# Designing a minibinder against a DinB family protein

The target was a DinB family protein from Bacteroidota, possibly a single domain of it.

Target sequence: MKIYCQENLNEIKKVLIQLTNDQYAYPSTTLFGATIGQHVRHILEFYQSVFNGLKTKVINYDNRERNLLIETDSAYAIQIIDLINSQLALNIPDESLVLEGNFCAEEGKEMTIQTSFLRELAYCLEHSIHHQALIKVGLLDVNCISYIDETFGLAPATIRYRKICAQ

Starting binder, 75 residues: GSLSAAELQARFRAARAELKELRAEGPDPDVRRSINLVSADFFSTFVEVKQLAEKSGSPSPDAEAQEFYEVYGFR

All the structures described here, and every shift in binding, came from prediction and not from experiment.

## Helix 2 and its surroundings

Trial 1 combined A15S, F46Y and Y72F, and together they were expected to help. Binder position 15, in helix 1, had no steady contact with the target as either alanine or serine. In helix 2, Tyr46 lay against the target's Val137 as Phe46 had, and in helix 3, Phe72 kept the backbone hydrogen bond to the target's His130, which needs no tyrosine hydroxyl.

The new contacts appeared elsewhere: the binder's Arg32, Phe43 and Tyr69 reached the target's Tyr123, Val137 and Ala34, respectively. This suggested a closer overall fit, though no single edit could be credited. The variant became the template, the best design so far and the basis for further edits.

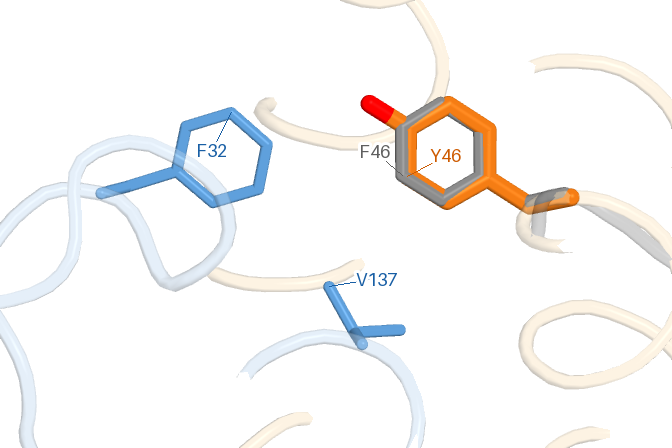
F46Y near the target's Phe32 and Val137, with the old side chain in gray, the new one in orange and target residues in blue. These views use one predicted model apiece and draw its polar contacts as dashes; a bond that most other predictions lack is treated as absent in the text.

Trial 2, P27A, left the binder about as likely to bind, by the model. Pro27, in the loop before helix 2, had rested on the target's Phe103, and alanine made no lasting contact. The binder's Arg32 also lost the target's Tyr123, while its Asn36 gained packing against His127. Proline stacks well on aromatic rings, but this pairing seemed dispensable. The template stayed as it was.

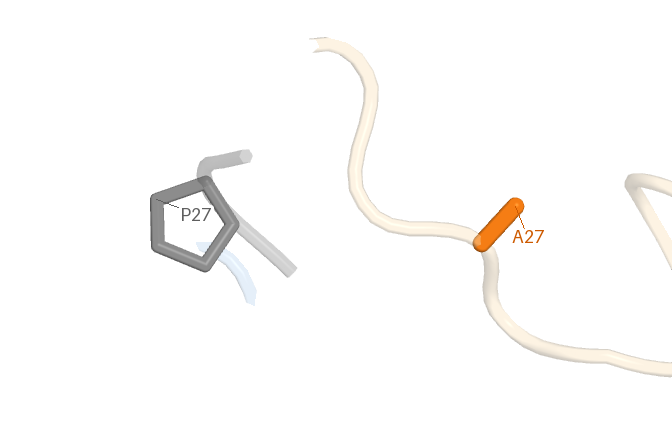
P27A, with the old binder laid onto the new pose and no target residue near enough to draw.

In trial 3, A40H was expected to hurt badly. Ala40, in helix 2, had sat against the target's Ile129. Histidine also reached His130 and Ala133 and hydrogen-bonded to the backbone of Gly153, and the binder's tail picked up hydrogen bonds too. However, the binder's Ser39 lost its hydrogen bond to His130 and merely packed there, Arg11 lost its bond to the target's Thr158, and Leu37 came away from Glu126. The ring probably needed more room than the site offered and shifted the helix, so added contacts did not mean a better fit. The edit was dropped.

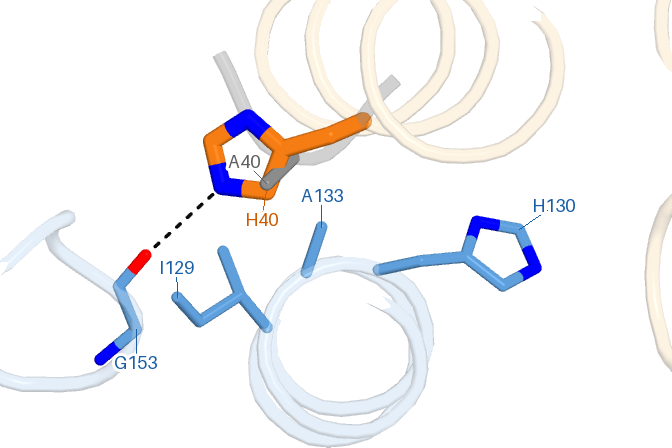
A40H among the target's Ile129, His130, Ala133 and Gly153.

## Along helices 2 and 3 and out to the ends

Trial 4 paired D41T with Y69N and made binding far less likely, by the model, which could not place the binder with confidence. Asp41, in helix 2, had only grazed the target's Thr158. Tyr69, in helix 3, had nestled among the target's Leu31, Phe32, Ala34, His39 and Leu134, with a hydrogen bond to His39. A short, polar asparagine could hardly fill that largely hydrophobic space, making Y69N the likelier cause, although it was not tested alone. Neither edit was kept.

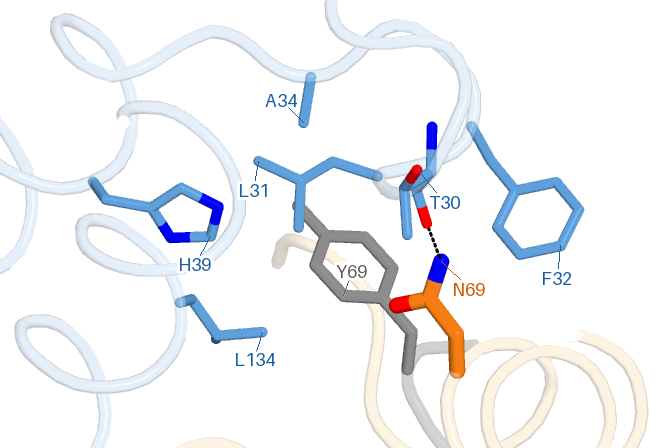
Y69N with the target's Thr30, Leu31, Phe32, Ala34, His39 and Leu134.

With S34K, in trial 5, the binder became more likely to bind, by the model. Neither serine nor lysine at this helix 2 position touched the target consistently, so contacts did not explain the result. Lysine favors a helix more than serine does and may have steadied the start of this one. The variant became the template.

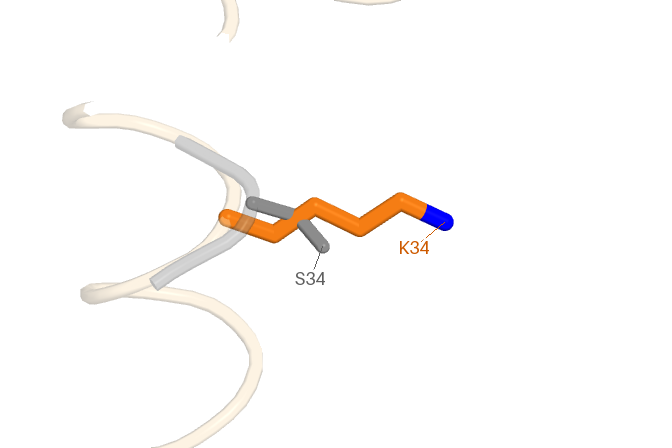
S34K, with no target residue close enough to be shown.

R75S, the edit in trial 6, was expected neither to help nor to hurt. The binder's C-terminal residue hydrogen-bonded to the target's His127 through its backbone, and serine did so just as arginine had. The long, charged side chain therefore seemed to add little. The template kept Arg75.

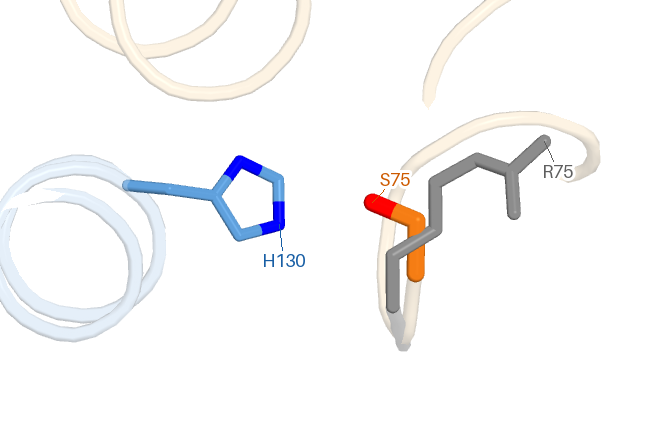
R75S beside the target's His130.

Trial 7 introduced K50Q, which was expected to hurt a great deal. Lys50, late in helix 2, had lightly brushed the target's Thr30 and Leu140, and glutamine brushed only Leu140. So small a difference did not account for the outcome. The lysine's charge or reach may have mattered in a way the contacts did not show, and it was retained.

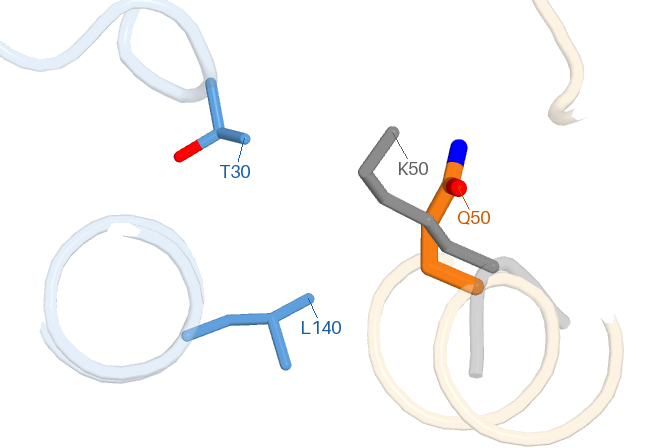
K50Q next to the target's Thr30 and Leu140.

For trial 8, Q9K, the predicted chance of binding was essentially unchanged. Position 9, in helix 1, formed no stable contact before or after. Both residues are polar and comfortable in a helix, which may be why the exchange mattered so little. It was not carried forward.

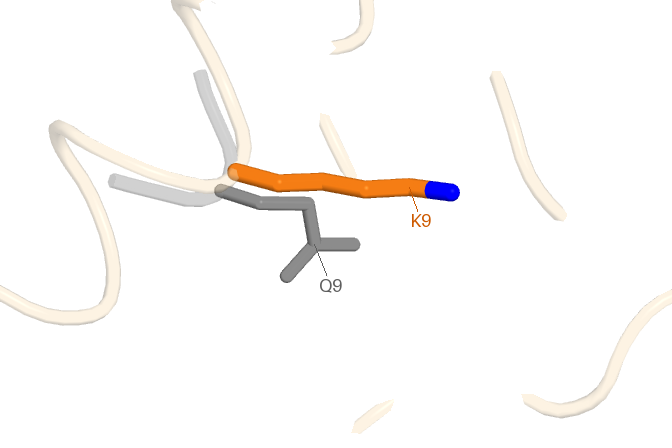
Q9K, with no target residue within drawing distance.

## The middle of helix 2 and nearby helix 3

Trial 9 joined R33K to F43R, and the variant was much less likely to bind, by the model. No reliable pose emerged. In the template, the binder's Arg33 had lain against the target's Tyr123 and Glu126 and formed a salt bridge with the latter, while Phe43 covered the target's Ala133, Leu134 and Val137. Lysine preserved the charge at position 33, but arginine at 43 brought a charge to a nonpolar patch. That looked like the greater disruption, though the trial could not separate the two. Both were discarded.

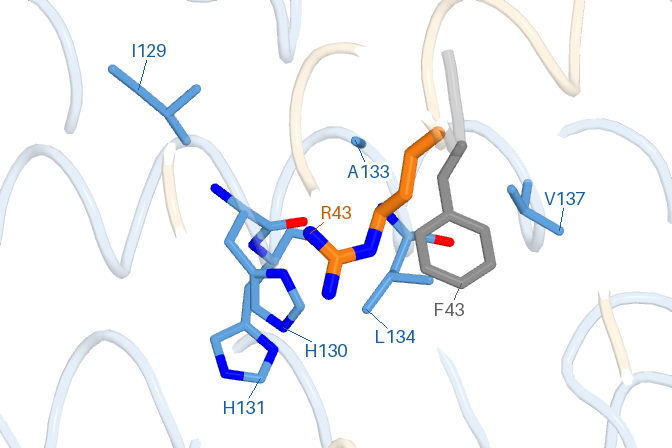
F43R, with the variant laid onto the earlier design's pose, near the target's Ile129, His130, His131, Ala133, Leu134 and Val137.

F43G and S44T, made together in trial 10, were expected to hurt severely. The model was again unsure where the binder belonged. Glycine removed the ring that had covered the nonpolar patch, and it also tends to loosen helices. The binder's Ser44 had hydrogen-bonded to the target's Lys136 and the backbone of Gly153. Threonine retains a hydroxyl, but its extra methyl group might have crowded that spot. Either edit could have contributed, and the template kept neither.

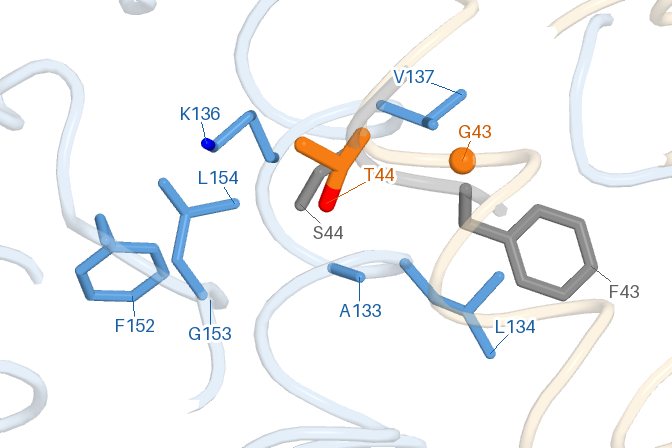
S44T and F43G with the target's Ala133, Leu134, Lys136, Val137, Phe152, Gly153 and Leu154.

Trial 11 tested E70K and left the binder no more or less likely to bind, by the model. Glu70, in helix 3, had made no regular contact, whereas lysine leaned on the target's Phe32. The binder's Gln66 also gained a hydrogen bond to the backbone of the target's Thr29. These additions at the rim were perhaps too exposed to matter, and the template was unchanged.

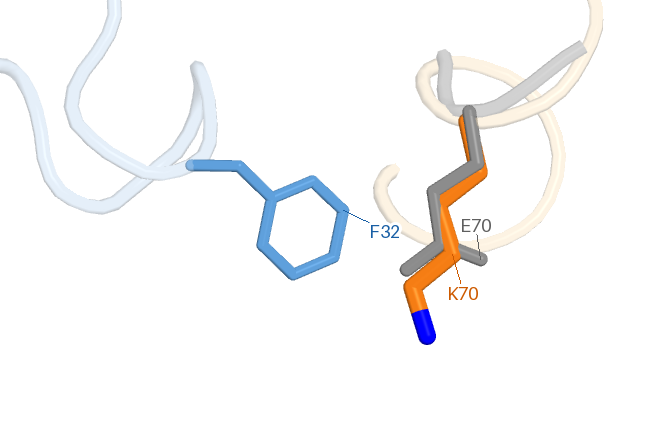
E70K alongside the target's Phe32.

In trial 12, N36K, A40R and F43I together made binding far less likely, by the model. It found no pose it could trust. The binder's Asn36 had fitted against the target's Glu126, His127 and His130, Ala40 against Ile129, and Phe43 against the nonpolar patch. Two long, charged side chains now faced this closely fitting surface, and isoleucine, though hydrophobic, lacked the breadth of a ring. Crowding at position 40 would agree with A40H, but the edits' separate effects were unknown. All three were set aside.

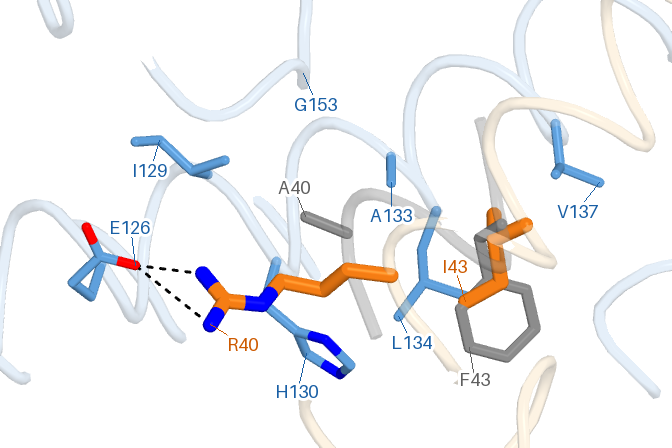
F43I and A40R with the target's Glu126, Ile129, His130, Ala133, Leu134, Val137 and Gly153.

## The C-terminal loop and the flanks

G73V, in trial 13, was expected to hurt. Gly73, in the loop after helix 3, had made a backbone hydrogen bond to the target's His130. Valine lost it and only skimmed the target's His39. The binder's Arg75 also lost its backbone bond to His127, and Tyr69 left Ala34. New contacts from the binder's Pro29 to the target's Phe103, and from Tyr69 to the Leu31 backbone, did not compensate. Glycine can adopt backbone angles that valine resists, and the tail probably relied on them. Gly73 stayed.

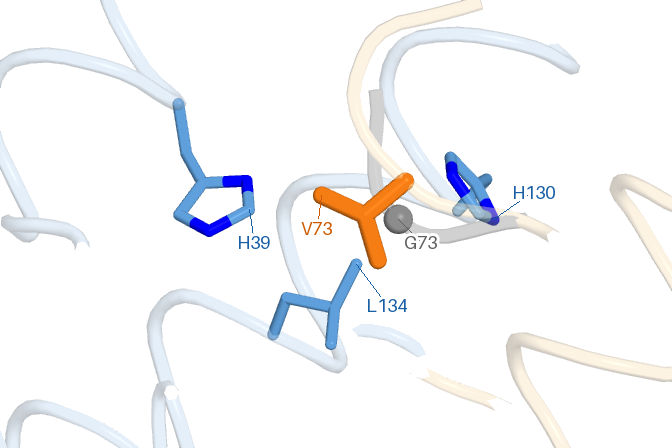
G73V near the target's His39, His130 and Leu134.

Trial 14 brought together D30G, K50L and F74Y, a combination expected to hurt greatly. Binder position 30, at the start of helix 2, had no steady contact in either the template or the variant. Leu50 settled against the target's Leu140 but no longer brushed Thr30. In the tail, Tyr74 kept the packing that Phe74 had made with the target's Ala34, Gln38 and His39, added a hydrogen bond to Gln38, and exchanged packing on His42 for a backbone bond.

These contacts offered no clear reason for the outcome. Losing Lys50 would fit the result of K50Q, but glycine could also have weakened the helix. None of the edits was adopted.

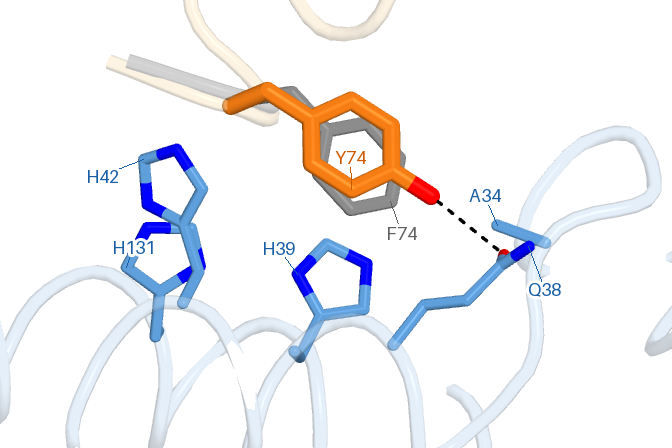
F74Y among the target's Ala34, Gln38, His39, His42 and His131.

With L8Y, D62L and A65L, the trial 15 variant was much less likely to bind, by the model. In helix 1, Tyr8 only grazed the target's Arg162, as leucine had. In helix 3, Leu62 pressed on the target's Phe32, which aspartate had hardly reached, and Leu65 extended alanine's contact with Phe32 to Thr30. Meanwhile the binder's Tyr46 gained Thr30, but both it and Phe43 lost Val137, and Tyr69 lost Ala34. The added bulk may have levered the binder away from its central contacts. The template was left unchanged.

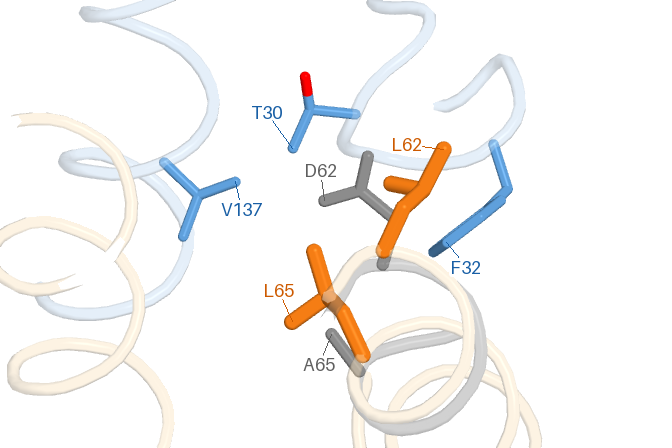
A65L and D62L with the target's Thr30, Phe32 and Val137.

Trial 16 combined E21R and F68L, and the pair was expected to help. Neither position 21 in helix 1 nor position 68 in helix 3 held a steady target contact before or after. The one gain was that the binder's Lys50 now packed against the target's Thr30. A change in overall charge or in how the binder's helices sat together might have been responsible, but the contacts did not settle this. Both edits entered the template.

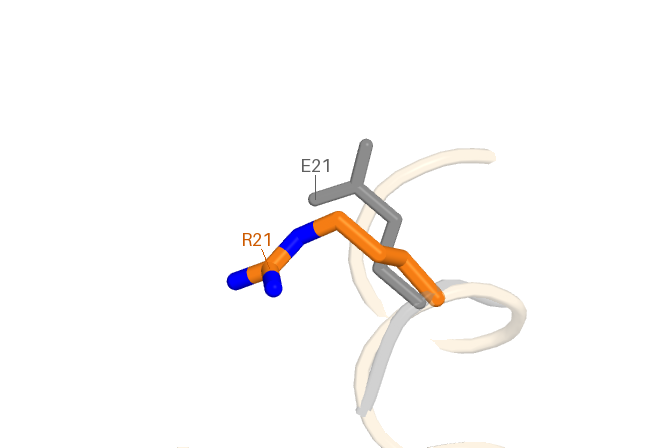
E21R, with no target residue near enough to appear.

## The complete interface

The best design overall was the template from trial 16, carrying A15S, E21R, S34K, F46Y, F68L and Y72F. By the model, it was far more likely to bind than the starting design, and its interface was predicted with confidence.

Final sequence: GSLSAAELQARFRASRAELKRLRAEGPDPDVRRKINLVSADFFSTYVEVKQLAEKSGSPSPDAEAQELYEVFGFR

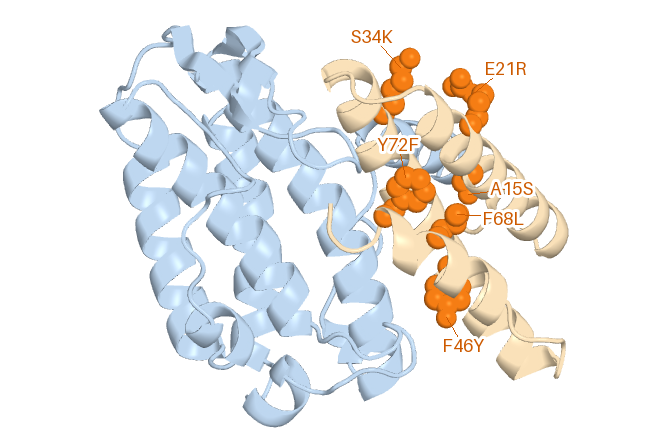
The whole final complex, with the target in pale blue, the binder in pale orange and side chains that differ from the start as orange spheres.

## What the target wants from a binder

The predictions favored a closely seated helix 2. It carried a small Ala40 against the target's Ile129, an aromatic Phe43 over Ala133, Leu134 and Val137, and Tyr46 and Val47 beside Val137. Polar residues framed this core: the binder's Asn36 and Ser39 met the target's His130, Ser44 bonded to Lys136 and Gly153, and Glu48 paired with Arg162. Lysine was preferred at position 50, for unclear reasons.

Beyond that helix, the favored designs kept Tyr69 in the pocket around the target's Leu31, Phe32 and His39, glycine at 73, and Phe74 against Gln38, His39 and His42, with the tail's backbone bonding to the target's histidines. The cases for Phe43, Tyr69 and Phe74 rested on their contacts and on combined edits only.

The predictions argued against enlarging position 40 or replacing Lys50 or Gly73 and, less directly, against removing the rings at 43 and 69 or adding bulk at 62 and 65. They favored preserving the central fit and making changes around it, since the edits that were kept either conserved an aromatic ring or lay away from the contact surface.